# A minibinder interface on a P27 family phage terminase small subunit

The binder covers a long, mostly helical surface of the P27 family phage terminase small subunit from Holdemania, where aliphatic and aromatic side chains lie among charged and polar ones. The starting design, a 65-residue minibinder, lays its first helix along this surface. All structures here are models, and the effects on binding are computed estimates that no experiment has tested.

Target sequence: MKKAGYKKKIIAACEQAGTYRPFFDEPINQLAEIMELRETAMKQFKKSGSKSVIVKATPSGPVPIKNPELSLIDNLTRTALSYWRDLGLTPSGLKKIDEKSMKQKKKSVLAEALNGF

Starting binder sequence: SDDDEIALLNMQLMGHEMIHDLYMLKLLQMDDDDEDLEYAKQKARNALKGIKAYKRKIREAKAAQ

Predicted complex (target, then binder):
């Protein structure tokens, strides 16, 4: 999926959740780019054989190293989920902070989105 | 719109898929005695439950349209 496709999906989800604001356009654009980059890195990792260790040529001969795609995917995923949380879209975050005994801490969907909850 | 209702559900599904991918890749890198092994397994299991739950919700939402 291209960046523009991700962007459309993120905007639609934010609108449904009632959290969309025009000044979120830059964070939404960044999240869409990160998700496209993550998808590309995942595809490259699978295409190259899904190996956690690869061989790097050195002057002293070949040495095993951690596949750099794994660190890239880790960083992109964690960054994307952080944006997801900031936009009010986290898959598990709403359940964690939606404690009925706490009355969701004076929840207003729009006000809480602006305040980060 | 009905498309808007499914949009949030699809985003939630995608989030669980990303978390599942993340922890499956972490498990690939862990030794059997890694102190975080059970935590990573639990996170992957929870993400998989979320994937199944949101796929069901999307099917139900589409059927109600």
């Amino acid at each position: 999926m291209k960046k523009a496709g991700y962007k459309k999906k993120i905007i639609a989800a934010c609108e449904q959740a009632g959290t969309y604001r025009p000044f979120f356009d830059e964070p939404i654009n960044q999240l869409a780019e990160i998700m496209e980059l993550r998808e590309t890195a995942m595809k490259q990792f699978k295409k190259s054989g899904s190996k956690s260790v690869i061989v790097k040529a050195t002057p002293s001969g070949p040495v095993p190293i951690k596949n750099p795609e794994l660190s890239l995917i880790d960083n992109l995923t964690r960054t994307a989920l952080s944006y997801w949380r900031d936009l009010g879209l986290t898959p598990s975050g709403l359940k964690k902070i939606d404690e009925k005994s706490m009355k969701q801490k004076k929840k207003s969907v729009l006000a809480e989105a602006l305040n980060g909850f | 719109s009905d498309d808007d209702e499914i949009a949030l559900l699809n985003m939630q599904l995608m989030g669980h898929e990303m978390i599942h991918d993340l922890y499956m890749l972490k498990l690939l890198q862990m030794d059997d005695d890694d102190e975080d092994l059970e935590y990573a397994k639990q996170k992957a299991r929870n993400a998989l439950k979320g994937i199944k739950a949101y796929k069901r919700k999307i099917r139900e939402a589409k059927a109600a349209q």

Each mutant is built on and compared with the baseline, the best design up to that point. Every swap is in the binder, in its first helix unless stated otherwise.

## The W84 surface and the F45 patch of the target

The first mutant combines A7->S and M14->F. In the starting design, A7 rests against target A12 and M14 against target W84. The modelled interaction gets much weaker. Both new residues keep those partners, and binder Q12 and M18 even gain contacts, so the contacts do not explain the loss.

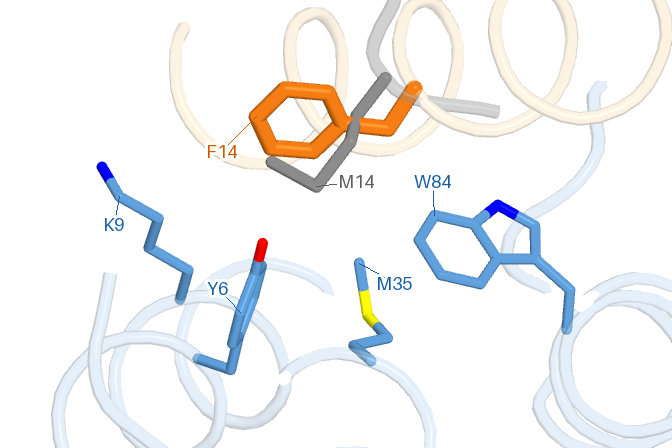
M14->F near target Y6, K9, M35 and W84, with the old side chain gray, the new one orange and target residues blue. The close-ups each come from a single predicted structure, whose polar contacts are dashed; some don't hold up in repeat predictions, and the text doesn't count them.

L25->Q and K26->Q alter adjacent positions: L25 sits on a hydrophobic patch of target F45, L70 and I73, while K26 forms a salt bridge with target D74. Predicted affinity is far lower. The binder can no longer be placed reliably, plausibly because the glutamines give up nonpolar packing and a charge pair together.

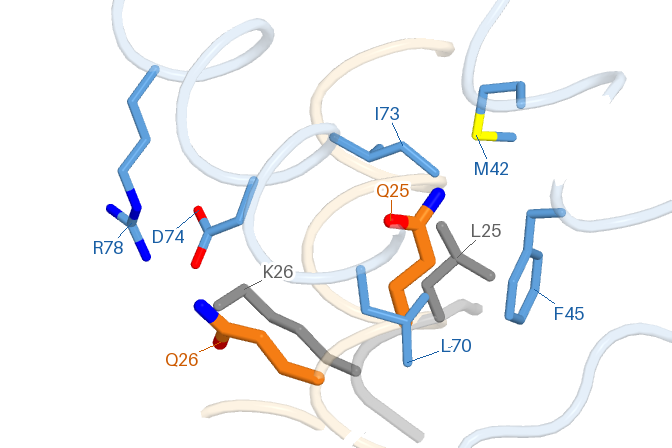
L25->Q and K26->Q with target F45, L70, I73 and D74.

L22->W replaces a leucine lying against target D74 and T77, and L25->N replaces the leucine on the F45 patch. This mutant is a much poorer predicted binder, with no dependable binding geometry. Tryptophan may be too bulky here, and asparagine is probably too short and polar for the patch.

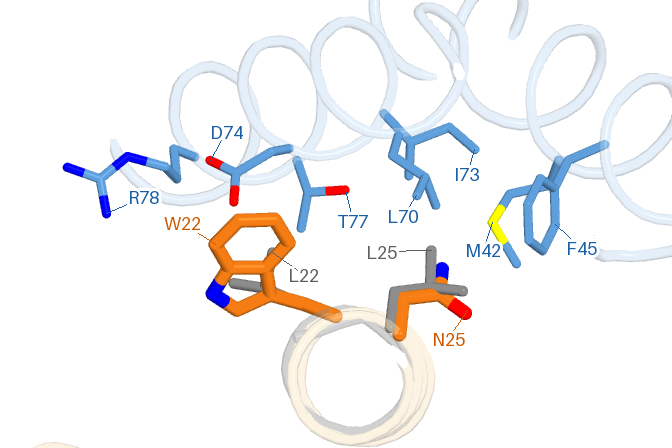
L22->W and L25->N, laid onto the baseline pose, with target F45, L70, D74 and T77.

Nearer the binder's N-terminus, D4->T is paired with M11->I. D4 makes a backbone hydrogen bond to target Q16, and M11 reaches among target K9, I10, A13 and W84. The calculation strongly disfavors the pair and leaves the pose uncertain. Isoleucine, branched close to the backbone, may fail to fit where flexible methionine does, although the threonine could also contribute.

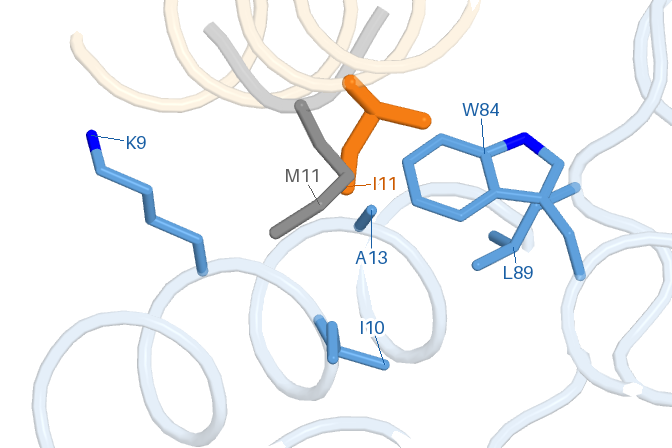
M11->I among target K9, I10, A13 and W84.

G15->M adds a side chain where glycine only grazes target L81 and W84, while L28->Q replaces a leucine resting on target F45 and S52. The mutant is predicted to bind much more weakly. M15 does pack against L81 and W84, and Q28 hydrogen bonds to the backbone of target S50. That bond may be poor compensation for the leucine's packing, and methionine may crowd a place where the helix runs close to the target.

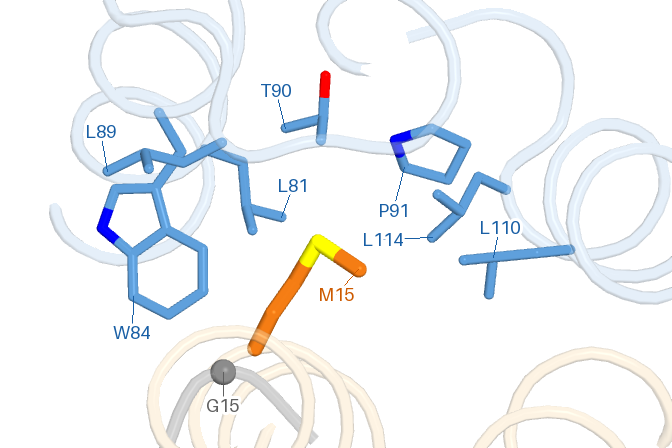
G15->M with target L81, W84, L89 and P91.

## The target's A17 and F45 patches, at opposite ends of the helix

L8->D and L25->I affect both ends of the interface. L8 lies against target Q16 and A17, with a backbone hydrogen bond to Q16, and L25 covers target F45, L70 and I73. Predicted affinity falls steeply. The binder shifts, D8 keeps only a glancing contact with Q16, I25 misses F45, and binder E5 and Q12 lose their hydrogen bonds to the target. Reduced hydrophobic packing at both ends is a likely cause.

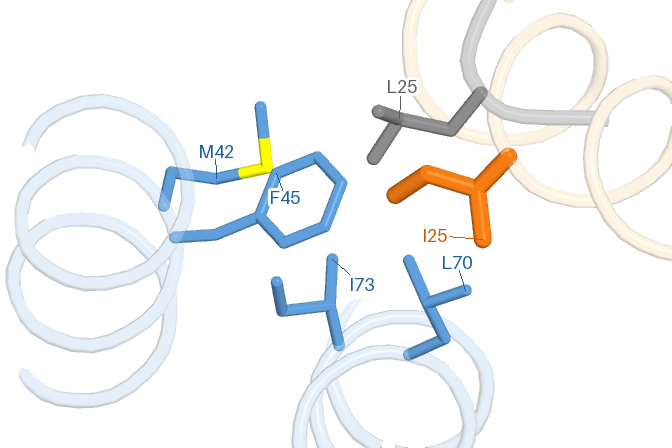
L25->I with target M42, F45, L70 and I73.

L25->Y and L28->F put aromatic rings in place of the leucines that share target F45. The result is a far poorer predicted binder whose position on the target is unresolved. With the earlier swaps at position 25, this suggests that the patch selects for shape as well as hydrophobicity.

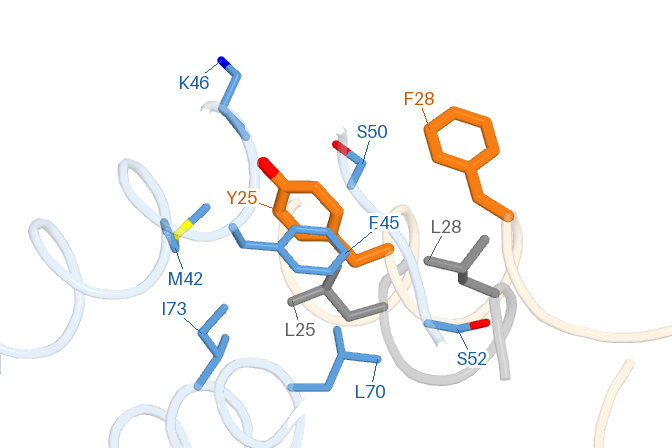
L25->Y and L28->F with target F45, S52, L70 and I73.

L8->W replaces the leucine on target Q16 and A17, and K43->Q changes a second-helix residue with no lasting target contact. The modelled interaction gets stronger, and this mutant becomes the baseline. W8 spans target A13, Q16 and A17, and binder M18 gains target M35, A80 and L81, although the backbone hydrogen bonds from positions 5 and 8 to Q16 disappear. The broad indole ring probably buries more surface. Q43 stays clear of the target, but an indirect contribution cannot be excluded.

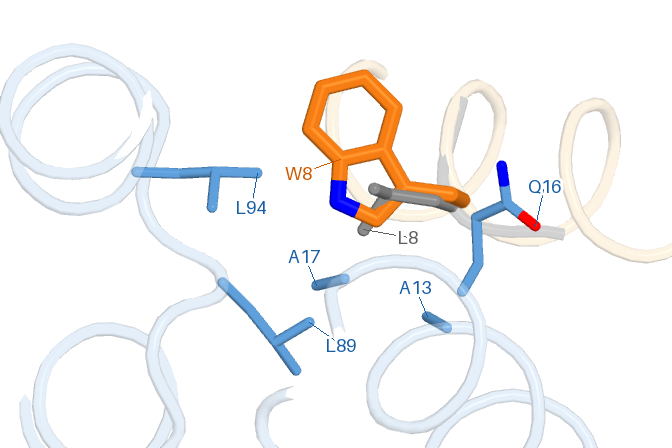
L8->W with target A13, Q16, A17 and L89.

## The center of the interface and the edge at target K66

With W8 and Q43 carried forward, the next mutant adds M18->E and L22->W. M18 is surrounded by target M35, R38, A80, L81 and W84, and L22 touches target D74 and T77. Binding is predicted to be far weaker, and no reliable pose emerges. Burying glutamate in a mostly nonpolar site is probably costly despite the nearby R38. Tryptophan at position 22 is again suspect, though its effect is not isolated.

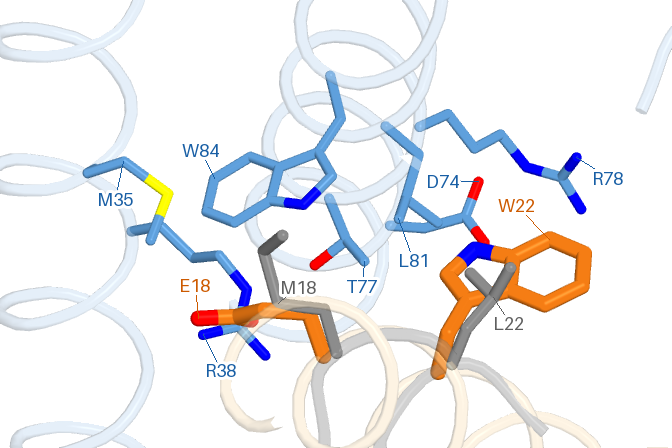
M18->E and L22->W, laid onto the baseline pose, with target M35, R38, D74, T77 and W84.

H16->A trims a histidine that contacts target P91. Its partner swap, Q29->E, puts a charge on a residue that hydrogen bonds to target K66 and leans on target L70. Predicted affinity is lower. In a shifted pose, E29 forms a salt bridge with K66 but leaves L70, and A16 scarcely reaches target P91 and L94. A charge pair at the edge, where water competes, may not repay the lost packing.

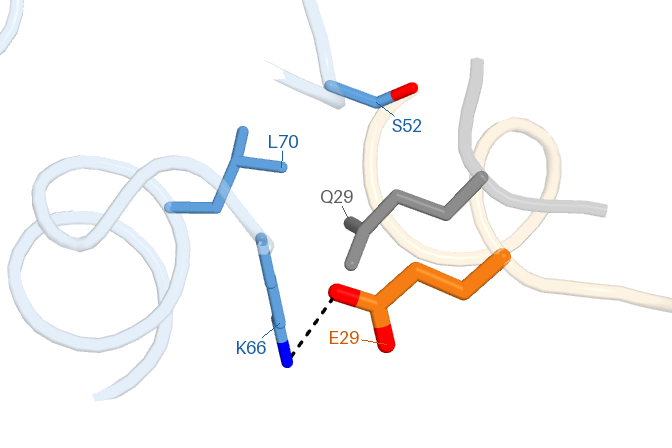
Q29->E with target S52, K66 and L70.

G15->M is next combined with L28->N. In this baseline, G15 lightly brushes target L81 and W84, and L28 rests on target S52. The mutant is heavily disfavored by the calculation. M15 meets W84, but N28 finds no stable partner, binder M18 loses L81, and binder Q29 loses its hydrogen bond to target K66. As before, crowding at position 15 and polarity at position 28 are both plausible causes.

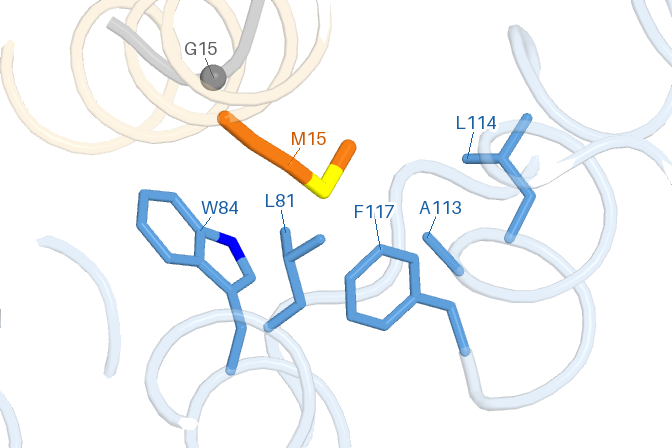
G15->M with target L81, W84, L114 and F117.

M14->R replaces a methionine on target W84, and I19->V shortens an isoleucine that touches target L81 and F117. The modelled interaction weakens greatly, leaving no trustworthy arrangement of the complex. Arginine may be repelled by nearby target R38, and valine would fill less of the nonpolar space.

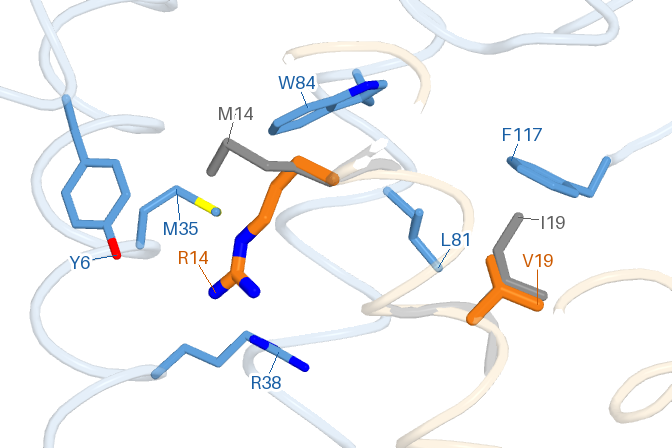
M14->R and I19->V, laid onto the baseline pose, with target R38, L81, W84 and F117.

L28->V and Q29->E change neighbors at the edge, where L28 contacts target S52 and Q29 contacts target K66 and L70. This mutant is a poorer predicted binder. E29 again forms a salt bridge with K66, but V28 hardly reaches S52, and binder L25 comes away from target F45 and I73. Looser packing on that patch appears to outweigh any benefit from the charge pair.

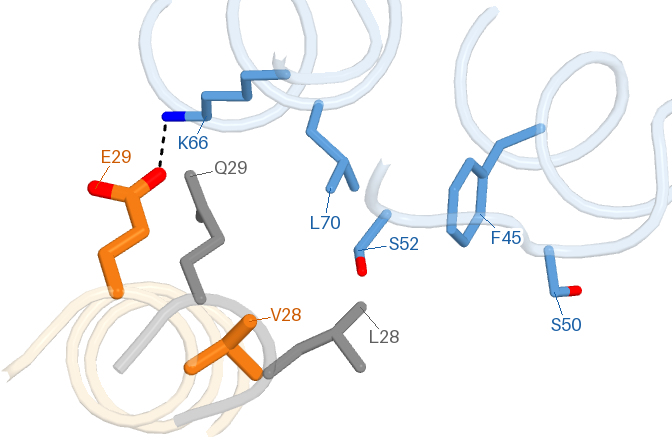
L28->V and Q29->E with target F45, S52, K66 and L70.

## The target's P91 loop and terminal helices

H16->F replaces the histidine on target P91, and Y54->W replaces a second-helix tyrosine that has no consistent target contact. The mutant is predicted to bind more tightly, and both swaps join the baseline. F16 lies against target P91, L94 and I97, W54 reaches P91, and binder N46 picks up I97. The two rings probably cover this nonpolar stretch more fully, bringing the second helix into the interface. Their separate contributions are unknown.

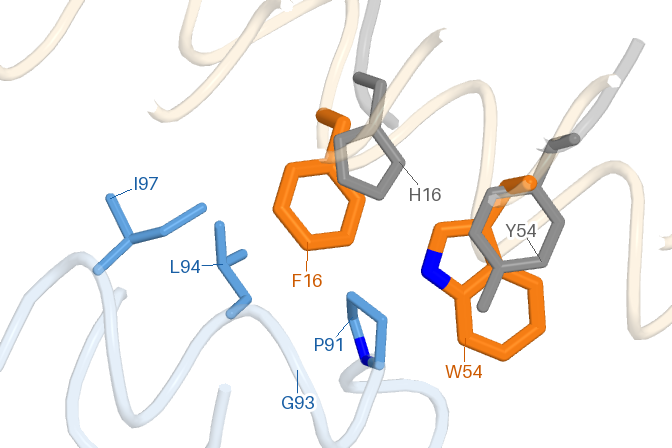
H16->F and Y54->W with target P91, G93, L94 and I97.

Y23->F removes the hydroxyl from a tyrosine touching target L110, and L28->A shortens the leucine on target F45 and S52. The calculation disfavors this mutant. F23 contacts target L114 instead, A28 only skims S52, and binder F16 and N46 lose target I97. Lost packing at position 28 is a reasonable explanation, consistent with the other swaps there, although F23 may share responsibility.

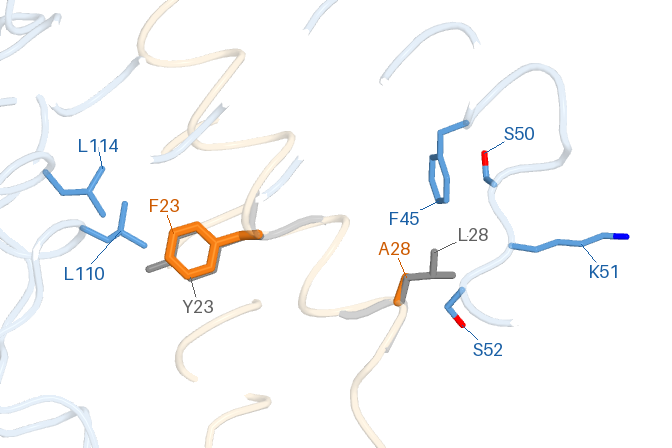
Y23->F and L28->A with target F45, S52, L110 and L114.

D4->N neutralizes an aspartate that lies against target A12 and Q16, close to the negative charge of target E15. It comes with L48->Q, at a second-helix position that makes no steady contact with the target. Predicted affinity is higher, and both swaps are kept. N4 retains A12 and Q16, and Q48 remains off the interface, while binder F16, I19 and Y23 lose some packing. Relief of repulsion from E15 is the likeliest reason for the gain, though an effect of Q48 is not ruled out.

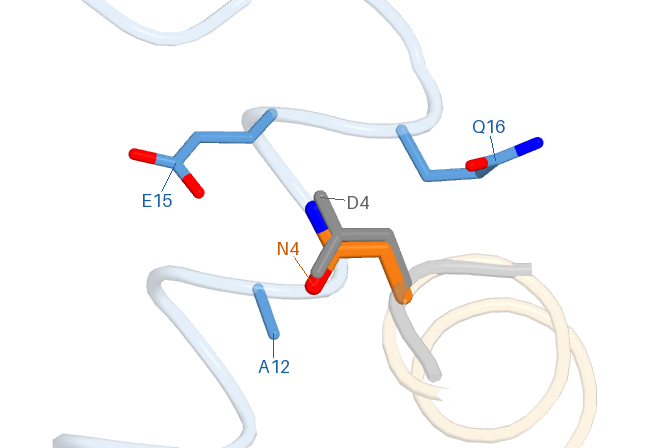
D4->N with target A12, E15 and Q16.

## The whole interface

The best design overall carries D4->N, L8->W, H16->F, K43->Q, L48->Q and Y54->W. It is a far better predicted binder than the starting design, and its interface is modelled with confidence. In this model, binder F16 rests on target F117, while W54 and Q12 cover target P91, so the exact partner of F16 is uncertain.

Final binder sequence: SDDNEIAWLNMQLMGFEMIHDLYMLKLLQMDDDDEDLEYAKQQARNAQKGIKAWKRKIREAKAAQ

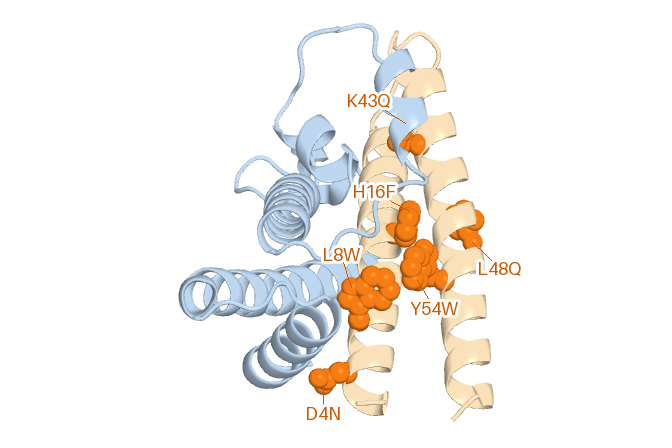
The final complex, with the target pale blue, the binder pale orange and side chains that differ from the start as orange spheres.

The predictions favor a binder helix with a continuous, closely fitted hydrophobic face. At its center, flexible methionines at positions 11, 14 and 18 surround target W84, with glycine at 15, isoleucine at 19 against target L81, and leucine at 22 against target T77. Leucines at 25 and 28 suit the target's F45 patch. Larger aromatic side chains are favored elsewhere: tryptophan at 8 over target A13 and A17, and phenylalanine at 16 with tryptophan at 54 around target P91 and F117.

Polar contacts border this face in the favored design. Binder D21 and K26 pair with target R38 and D74, respectively, Q12 hydrogen bonds to the backbone of target L89, and Q29 hydrogen bonds to target K66 while touching L70. A neutral asparagine at position 4 sits near the acidic target E15.

Because every mutant carries two swaps, these preferences are inferences from pairs. On that basis, the predictions argue against charges at 8, 14 and 18, added bulk at 15 and 22, isoleucine at 11, shorter side chains at 16 and 19, and polar, smaller, beta-branched or aromatic replacements at 25 and 28. They also favor preserving existing packing over gaining a salt bridge with glutamate at 29.